Interviewer: The target is a TetR-family transcriptional regulator from Actinomycetes, and the binder is a nanobody. Both chains are numbered sequentially from their first residue.

Target sequence: MQSESRPIGRKRNPIIEEARRRQIIDAAIETVASIGYAQASLSRIAQHAQISKSVISYHFAGKDELLEQVVKQIYDDTWAFIEARLETETTAAGRLRAYIQSNLDYLRSHRSRVLAVGDIVGSHRAADGTPRFATTTDESVITLLTDILRQGLDDGEFRDFDPQVVAVTVGQALIGALSRWAVDPTVDLTAYAIELITLFDRATRK

Starting nanobody, the first template: DVQLQESGGGLVQAGGSLRLSCAASGSTLRFIFQGWWRQAPGKEREFVARITSGGSTYLADSVKGRFTISIDSAENTLALQMNRLKPEDTAVYYCFADNFFEYWGQGTQVTVSS

Here is the predicted structure of the unmutated complex.
């Protein structure tokens, strides 16, 4: 007799909840990539995802939290993409080439994510007017590349040089490729990667 | 989701030692670097130490020779060994980790009495 008194609804299912959050994040990425950060309101994101604004509010406290989760998701995915390729290399020179190659491969295959994160990071301000997401990516890139280069110096793979100066230079060269490609998407990123790899291989070899 | 949890803080007399630990949960991704920042009352958060995935370490000048940062491979935890503690080391110590996105712990209080 008592089975009919069961709740009419289901308890929250973590798998379904996470899938819905990912749907909303993906919709935010596509919205920002297509109409820009300034125009990507919660209402516009909801329209893109074909869901109500209240569904978004259920999962996220507001636009700021949603955009933080978008940036976090893209950075986690970018790092996973790069790390997987670094892990296959046994030399510092190999890791340097893999870093350059994987960066440009990611741009080529993830345009909406790259454009969205660039716009959000460059545009989003805290209440006091300062950039909310500024500078952490630069420190991460410089730290990673310096570590690769220092290991190659310690192992005798490279000629003598200042690993931090070269790390900054590699990072800026990759930003340069991104900047050119963002303005002109016909830039051949495959050829660009070959040129950068050749350049830095010659710059670092004995 | 990545979550960082500090432990090992407390009250210690000047000249004493403490060991802080930081555990990461919610992801199997390796971090590009991990480390410690601290914030004394009324002051800005300041860098203490970091360690890269390749094992390179960097410490702030104010703690060089007294603090050691390491990753405990058996525990897979970040540690900060703090020796010869001074009253000016009194602060909330924050674990951080970075894989292009910065993750921060909730902080653990370290109080060094004179």
């Amino acid at each position: 007799m008592q089975s009919e008194s069961r709740p009419i609804g289901r308890k929250r299912n973590p798998i379904i909840e996470e899938a819905r959050r990912r749907q909303i994040i993906d919709a935010a990425i596509e919205t920002v990539a297509s109409i820009g950060y300034a125009q990507a309101s919660l209402s516009r994101i909801a329209q893109h995802a074909q869901i109500s604004k209240s569904v978004i509010s259920y999962h996220f406290a507001g636009k700021d939290e949603l955009l933080e989760q978008v940036v976090k998701q893209i950075y986690d995915d970018t790092w996973a993409f790069i790390e997987a390729r670094l892990e296959t290399e046994t030399t510092a020179a190999g890791r340097l080439r893999a870093y350059i190659q994987s960066n440009l491969d990611y741009l080529r295959s993830h345009r909406s994510r790259v454009l969205a994160v660039g716009d959000i990071v460059g545009s989003h301000r805290a209440a006091d007017g300062t950039p909310r997401f500024a500078t952490t990516t630069d420190e991460s890139v410089i730290t990673l590349l310096t570590d690769i280069l220092r290991q190659g110096l310690d192992d005798g793979e490279f000629r003598d040089f200042d690993p931090q100066v070269v790390a900054v230079t590699v990072g800026q060269a990759l930003i340069g490729a991104l900047s050119r490609w963002a303005v002109d998407p016909t830039v051949d990123l495959t050829a660009y990667a070959i040129e950068l790899i050749t350049l830095f291989d010659r710059a670092t070899r004995k | 989701d990545v979550q960082l949890q500090e432990s090992g803080g407390g009250l210690v007399q000047a000249g004493g030692s403490l060991r802080l630990s930081c555990a990461a949960s919610g992801s199997t991704l390796r971090f590009i670097f991990q480390g410690w920042w601290r914030q004394a009352p009324g002051k800005e958060r300041e860098f203490v130490a970091r360690i890269t995935s390749g094992g390179s370490t960097y410490l702030a000048d104010s703690v060089k020779g007294r603090f050691t940062i390491s990753i405990d491979s058996a525990e897979n935890t970040l540690a900060l060994q703090m020796n010869r503690l001074k009253p000016e080391d009194t602060a909330v110590y924050y674990c951080f980790a970075d894989n292009f996105f910065e993750y921060w712990g909730q902080g653990t209080q370290v109080t060094v009495s004179s």

Designer: Every structure here, and every gain, loss or lack of change, is a computed estimate and not a measurement.

Interviewer: Then the first variant is N99G, in CDR3. What does the old residue do?

Designer: In the template, the binder's Asn99 hydrogen-bonds to the target's Asp76 and packs against its Trp79. Replacing it with glycine brings a large predicted loss, so the template stays as it is. The model finds no placement for this variant that it trusts, which leaves no new contacts to read. A likely reason is that glycine has no side chain, so it can offer neither the polar group nor the packing surface.

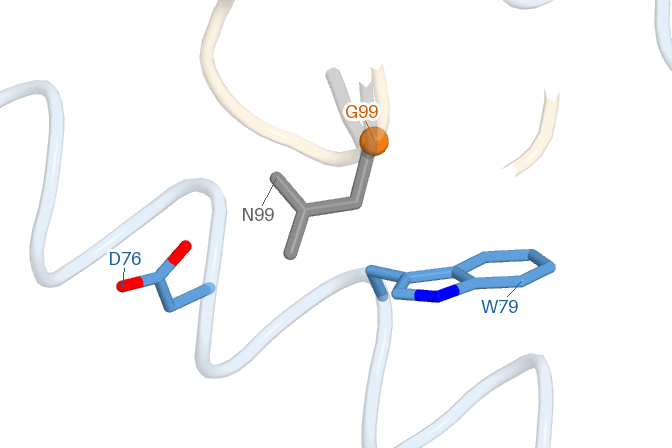
Close-up of N99G laid onto the template's pose, with the old side chain in gray, the new one in orange and the target's Asp76 and Trp79 in blue. The close-ups each come from a single predicted structure, whose polar contacts are dashed; a bond that most other predictions lack is treated as absent in the text.

Interviewer: Next is Y103I, near the end of CDR3. What is at stake there?

Designer: The binder's Tyr103 lies against the target's Lys72 and hydrogen-bonds to Asp76. By the model, the isoleucine variant is far less likely to bind, and the template is kept. Again the predicted complex is too uncertain to give contacts. Isoleucine is greasy and cannot form a side-chain hydrogen bond, so losing the polar link to Asp76 may be part of the cost.

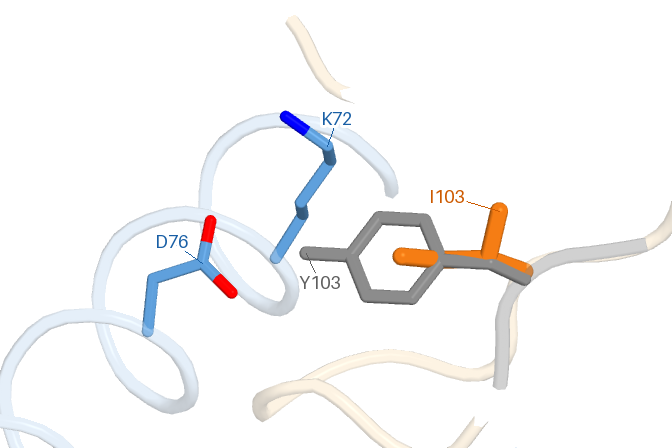
Close-up of Y103I laid onto the template's pose, with the target's Lys72 and Asp76.

Interviewer: The third variant, R30E, swaps a positive side chain for a negative one in CDR1. What does it face?

Designer: It faces acidic ground. The binder's Arg30 forms salt bridges with the target's Glu83 and Glu87, and its backbone hydrogen-bonds to Trp79. Predicted binding is much weaker with glutamate, so arginine remains in the template. No dependable pose comes out for the variant. The charges suggest why: a third acidic group beside two glutamates should repel them where arginine attracts them.

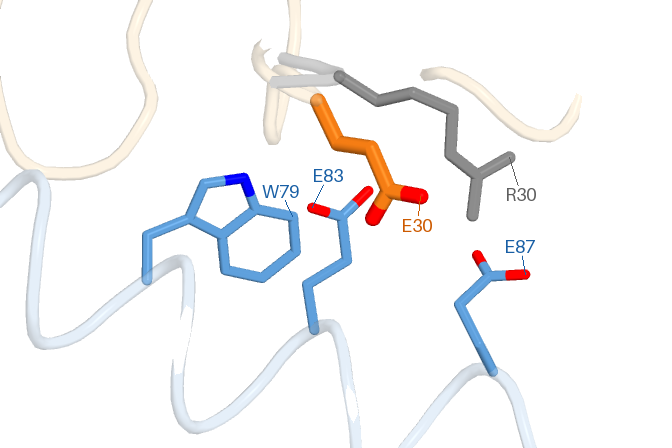
Close-up of R30E laid onto the template's pose, with the target's Trp79, Glu83 and Glu87.

Interviewer: F100M replaces an aromatic side chain in CDR3 with a flexible, greasy one. What does the phenylalanine touch?

Designer: A good deal. The binder's Phe100 packs against the target's Tyr75, Thr78, Trp79, Ile82, Ser140 and Val141. The score hardly moves with methionine, so this is a neutral result and the template does not change. Met100 still packs on Tyr75 and Thr78 and picks up Thr137, while the other contacts go. Both side chains are bulky and nonpolar, which may be why the model treats them as near equals.

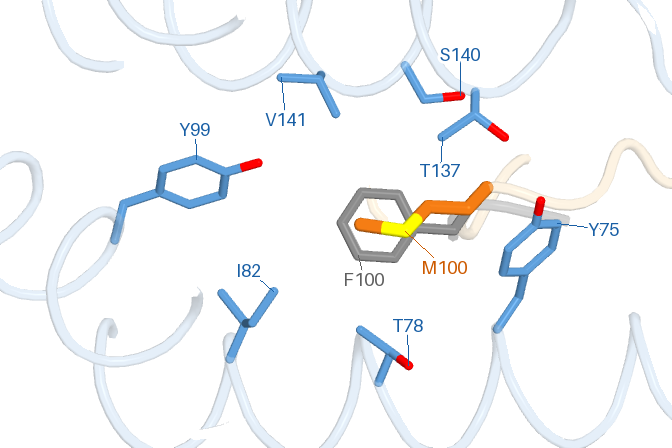
Close-up of F100M, with the target's Tyr75, Thr78, Ile82, Tyr99, Thr137, Ser140 and Val141.

Interviewer: E102Q, also in CDR3, keeps the size of the side chain and removes its charge. How does it fare?

Designer: The binder's Glu102 packs against the target's Thr136. The glutamine variant outperforms the template in silico, a clear gain, and it becomes the new template. Gln102 still packs on Thr136. Elsewhere, the binder's Arg30 now packs on Ala80 and its Tyr58 on Asp147. Since the local contact is the same, the gain probably comes from shedding the negative charge, though the contacts alone do not prove it.

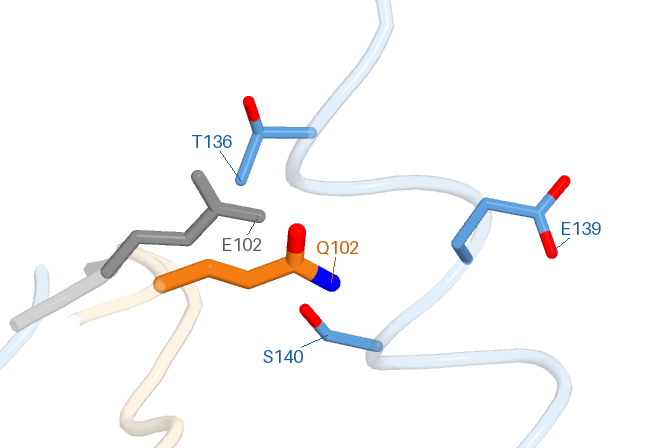
Close-up of E102Q, with the target's Thr136, Glu139 and Ser140.

Interviewer: With Gln102 in place, the next variant is F33Q in CDR1. What does Phe33 contribute?

Designer: It packs against the target's Thr143. Glutamine is inferior by the score, a plain loss, and the template holds. Gln33 still reaches Thr143, but the binder's Arg50 loses both its packing on Thr143 and its salt bridge with Asp147. New contacts from Leu29 to Trp79 and Ala80, and a backbone hydrogen bond from Arg30 to Trp79, do not make up for that in the prediction. The likely problem is a polar side chain in a place that suits a greasy ring.

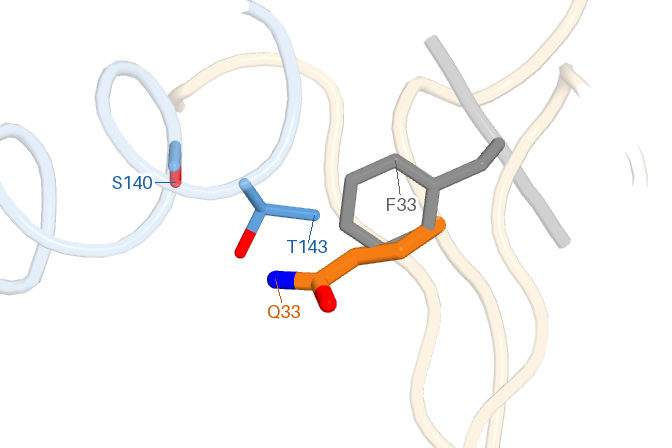
Close-up of F33Q, with the target's Ser140 and Thr143.

Interviewer: Then F31L, two positions earlier in the same loop. Does that side chain touch the target?

Designer: The only contact listed for the binder's Phe31 is a hydrogen bond from its backbone to the target's Trp79. Even so, leucine carries a large predicted loss, and Phe31 stays. The model gives no trustworthy pose for the variant. Leucine has the same backbone, so the contacts do not explain the result. All one can say is that the aromatic ring seems to matter in some way they do not show.

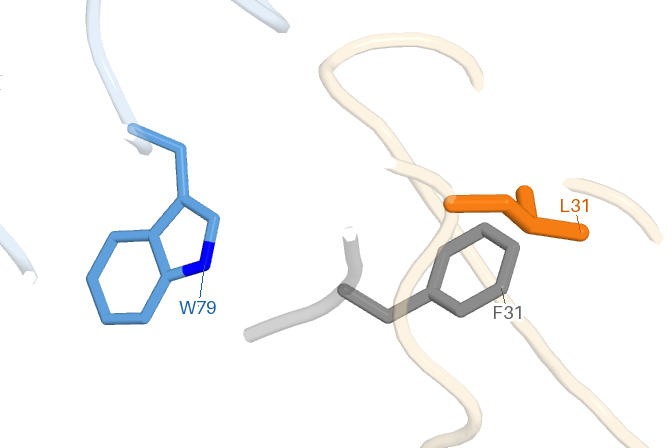
Close-up of F31L laid onto the template's pose, with the target's Trp79.

Interviewer: Y58W, in CDR2, trades one aromatic side chain for a larger one. What does the tyrosine do?

Designer: The side chain of the binder's Tyr58 hydrogen-bonds to the backbone of the target's Asp147 and packs on that residue. With tryptophan the prediction is level with the template, so tyrosine is retained. Trp58 hydrogen-bonds to Asp147 and packs on both Asp147 and Arg150, and the binder's Gln102 gains a hydrogen bond to the backbone of Thr136. Both residues are aromatic and can hydrogen-bond, which fits the lack of change.

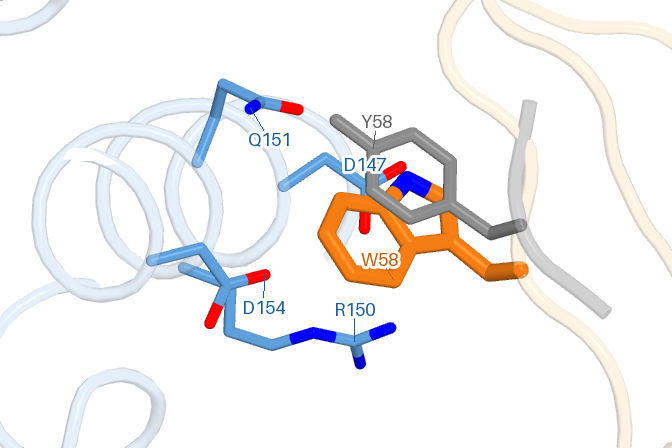
Close-up of Y58W, with the target's Asp147, Arg150, Gln151 and Asp154.

Interviewer: S56L puts a greasy side chain in place of a small polar one, also in CDR2. What is the serine doing?

Designer: In the first template the binder's Ser56 hydrogen-bonds to the target's Asp147, but in the current one it has no steady contact. Leucine is superior by the score, a clear gain, and S56L is carried forward. Leu56 packs against Ile148 and Gln151. Other contacts shift too: Phe33 reaches Ser140, Phe101 packs on Val71 and Gln102 hydrogen-bonds to Thr136, while Tyr58 leaves Asp147 and Phe100 leaves Val141. The simplest reading is that leucine covers nonpolar surface that serine leaves open.

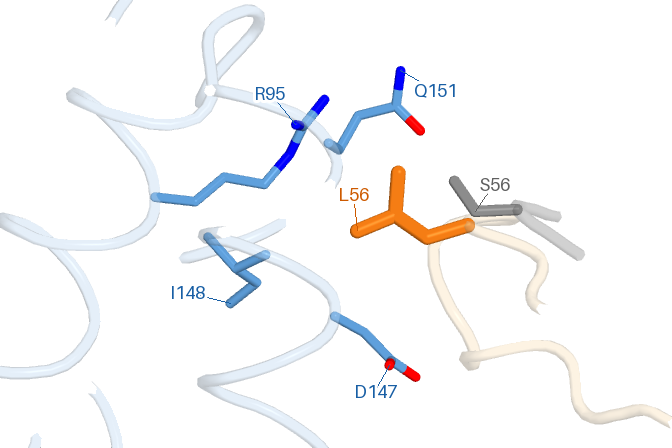
Close-up of S56L, with the target's Arg95, Asp147, Ile148 and Gln151.

Interviewer: On that template, Y58D returns to position 58 with a negative charge. What is its neighbor now?

Designer: The binder's Tyr58 now packs on the target's Arg150. Aspartate does form a salt bridge with that arginine, yet the variant underperforms in silico by a plain margin, and the template stands. Arg30 gains a salt bridge with Glu83, Leu56 packs on Asp147 and Phe100 on Ser140, but Gln102 loses its hydrogen bonds to Thr136 and Ser140. Probably the new ion pair does not repay the loss of a broad aromatic side chain, which would also fit the level result for tryptophan.

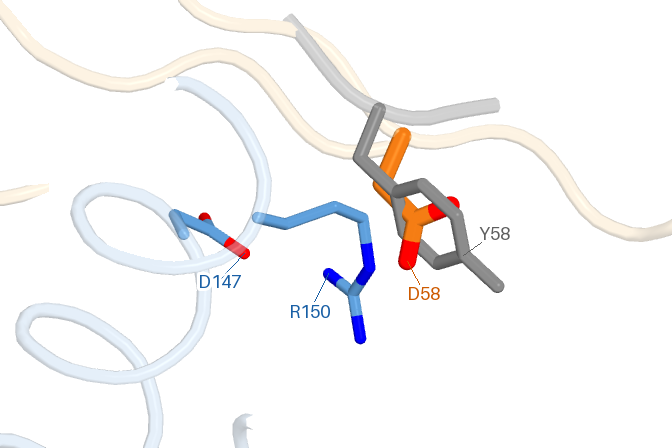
Close-up of Y58D, with the target's Asp147 and Arg150.

Interviewer: R50Y changes a charged CDR2 residue to an aromatic one. What does the arginine hold on to?

Designer: The binder's Arg50 packs on the target's Thr143 and forms a salt bridge with Asp147, although it also sits close to the like-charged Arg150. Tyrosine makes the design much less likely to bind, by the model, and Arg50 is kept. The prediction gives no firm pose to inspect. Tyrosine is neutral at ordinary pH and cannot replace the salt bridge, which is the likeliest cause.

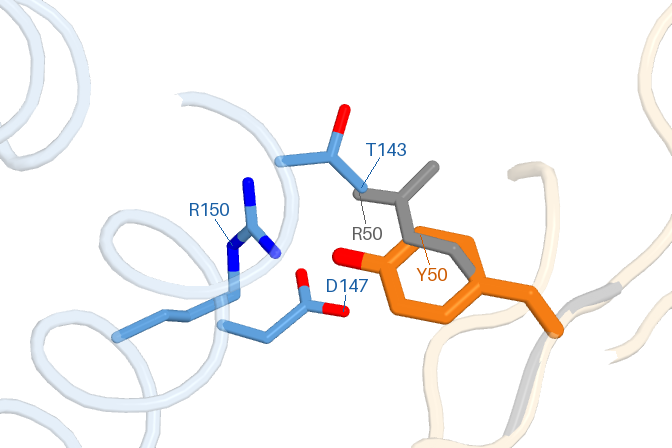
Close-up of R50Y laid onto the template's pose, with the target's Thr143, Asp147 and Arg150.

Interviewer: D98H is at the start of the CDR3 contacts. What does the aspartate do?

Designer: The binder's Asp98 hydrogen-bonds to the target's Ser140. Predicted binding is weaker with histidine, a plain loss, so the template is unchanged. His98 keeps that hydrogen bond. Arg30 gains a salt bridge with Glu83, and Phe100 gains a backbone hydrogen bond to Ser140 and packing on Val141, but Gln102 loses its hydrogen bonds to Thr136 and Ser140. With the local bond intact, the missing negative charge is a reasonable suspect, though size and shape change as well.

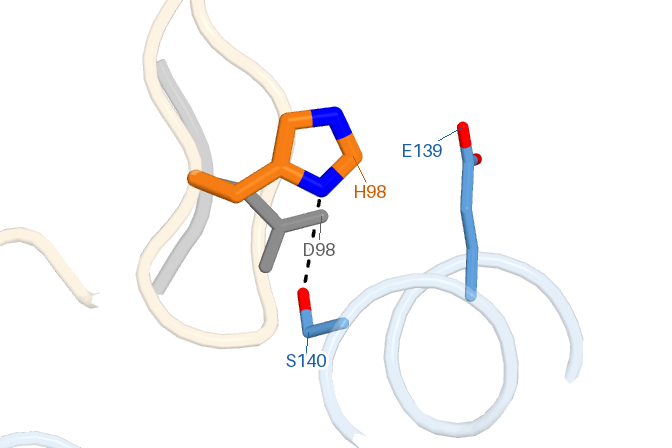
Close-up of D98H, with the target's Glu139 and Ser140.

Interviewer: D98N tests the same position with a side chain much closer in shape to aspartate. Does that separate charge from size?

Designer: It helps. The starting point is the same Asp98 hydrogen bond to the target's Ser140. Asparagine also gives a plain predicted loss, and Asp98 remains. Asn98 keeps the bond to Ser140, and Arg30 again gains its salt bridge with Glu83. The binder's Asp1 loses a salt bridge with Lys72, and Gln102 loses its hydrogen bond to Ser140. Asparagine nearly matches aspartate in size, so the two variants together point to the negative charge, even though no direct contact shows what it does.

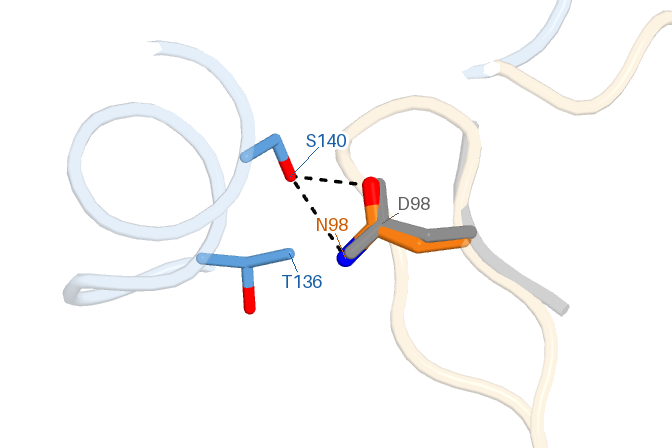
Close-up of D98N, with the target's Thr136 and Ser140.

Interviewer: L56D goes back to position 56 with an acidic side chain. What would it replace?

Designer: It would replace the packing of the binder's Leu56 on the target's Ile148 and Gln151. Aspartate is inferior by the score, a clear step down, and leucine stays. Asp56 has no lasting contact with the target. Tyr58 returns to Asp147 and Phe100 reaches Thr78 and Ile82, while Phe33 loses Ser140. A small charged group is a poor partner for Ile148, which probably accounts for much of the loss.

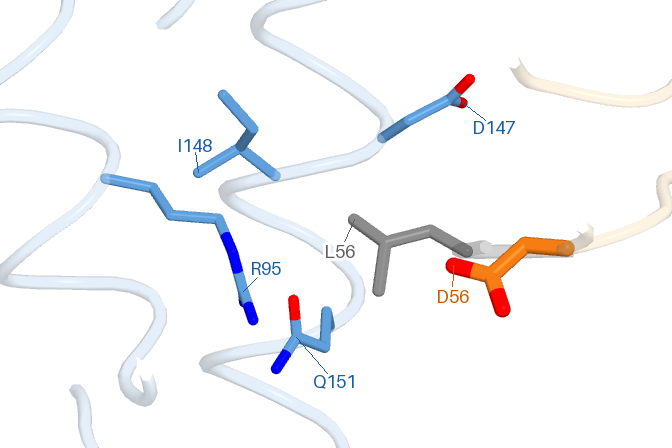
Close-up of L56D, with the target's Arg95, Asp147, Ile148 and Gln151.

Interviewer: L29V trims a greasy CDR1 side chain slightly. Is it in contact at all?

Designer: The binder's Leu29 has no steady contact with the target in this template. Valine leaves the prediction essentially where it was, and the template keeps leucine. Val29 only grazes the target's Asp76. Phe100 gains packing on Ser140 and Gln102 loses its hydrogen bond to Thr136. A small change between two nonpolar side chains at the edge of the interface would be expected to count for little.

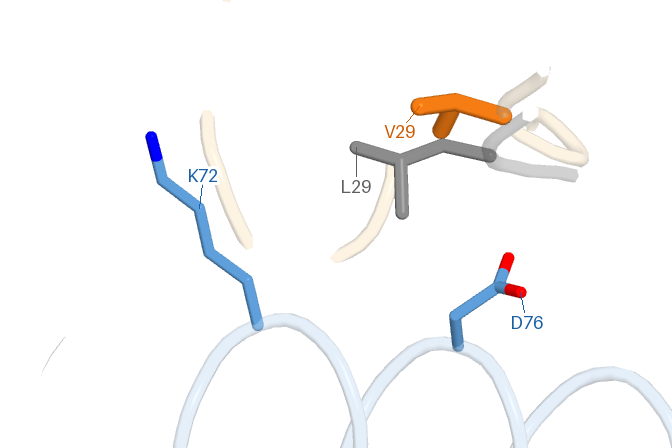
Close-up of L29V, with the target's Lys72 and Asp76.

Interviewer: G54I gives a bare CDR2 position a branched, greasy side chain. What is there beforehand?

Designer: Nothing that lasts: the binder's Gly54 makes no steady contact. The isoleucine variant is more likely to bind, by the model, a clear gain, and it becomes the template. Ile54 packs on the target's Leu86 and on Arg95. Phe100 gains Ser140, while Phe33 loses Ser140 and Gln102 loses its hydrogen bond to Thr136. The added nonpolar surface meeting Leu86 is the likely source of the gain.

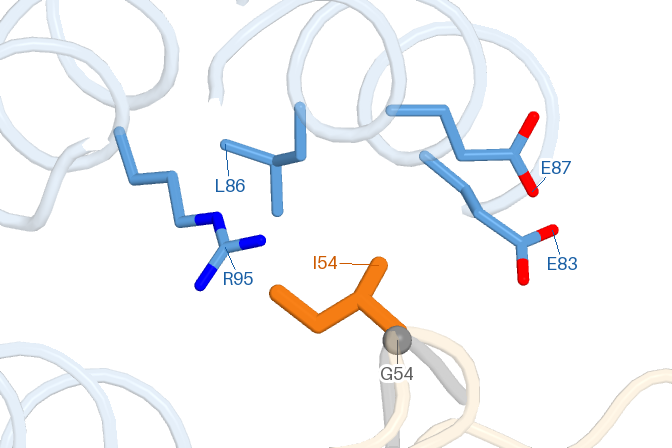
Close-up of G54I, with the target's Glu83, Leu86, Glu87 and Arg95.

Interviewer: F33P brings position 33 up again, this time with proline. What does Phe33 touch now?

Designer: It packs on the target's Thr143. Proline causes a large predicted loss, and Phe33 stays. No pose is reliable enough to show what replaces the old contact. Proline lacks the aromatic ring and also stiffens the backbone, so either change could be to blame.

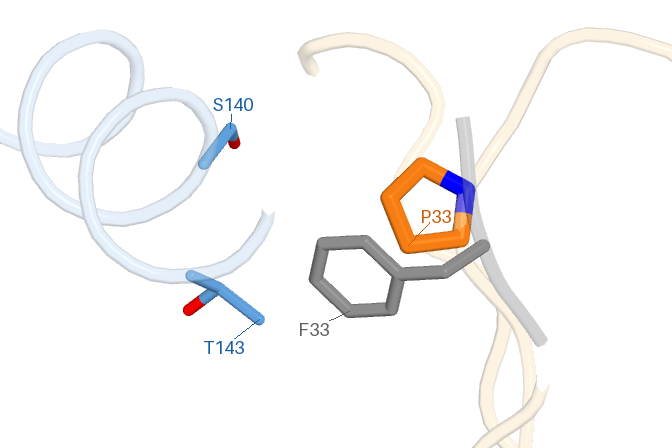
Close-up of F33P laid onto the template's pose, with the target's Ser140 and Thr143.

Interviewer: Which design is the overall best, and what is in it?

Designer: It is the template that carries E102Q, S56L and G54I together. It is predicted to be far better than the starting nanobody, and its modelled interface is confident. Each mutation enters alone and gives a gain on the template of its moment.

Final nanobody: DVQLQESGGGLVQAGGSLRLSCAASGSTLRFIFQGWWRQAPGKEREFVARITSIGLTYLADSVKGRFTISIDSAENTLALQMNRLKPEDTAVYYCFADNFFQYWGQGTQVTVSS

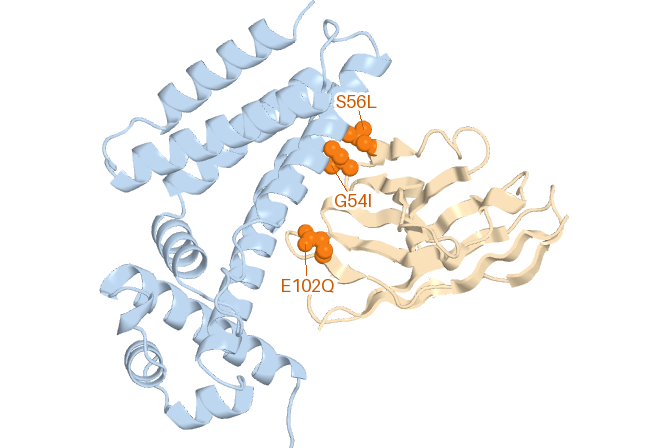
The whole final complex, with the target in pale blue, the binder in pale orange and the side chains that differ from the start as orange spheres.

Interviewer: So what does this target want from a binder?

Designer: The predictions favor greasy CDR2 side chains at two places: isoleucine at 54, against the target's Leu86 and Arg95, and leucine at 56, against Ile148 and Gln151. Serine and aspartate both score below leucine at 56. Position 58 favors a large aromatic, tyrosine or tryptophan, near Asp147 and Arg150, and aspartate does worse despite its salt bridge.

Charge has to match its surroundings. Arginine is favored at 50, where it pairs with the target's Asp147, and at 30, near the acidic Glu83 and Glu87. Asp98 is best left negative, since both neutral or mostly neutral replacements lose, while position 102 favors neutral glutamine over glutamate.

In CDR1, Phe33 suits the surface around Thr143, and glutamine and proline do not. Phe31 also looks worth keeping, for reasons the contacts leave open. In CDR3, position 100 needs nonpolar bulk that packs on Tyr75, and phenylalanine and methionine serve about equally. Asn99 and Tyr103 look important in the first template, but each is tested with only one replacement, and neither appears among the final design's main contacts, so their roles are less certain.

What to avoid, then, is an acidic residue at 30, 56 or 58, a polar one at 33, and the loss of the arginine at 50.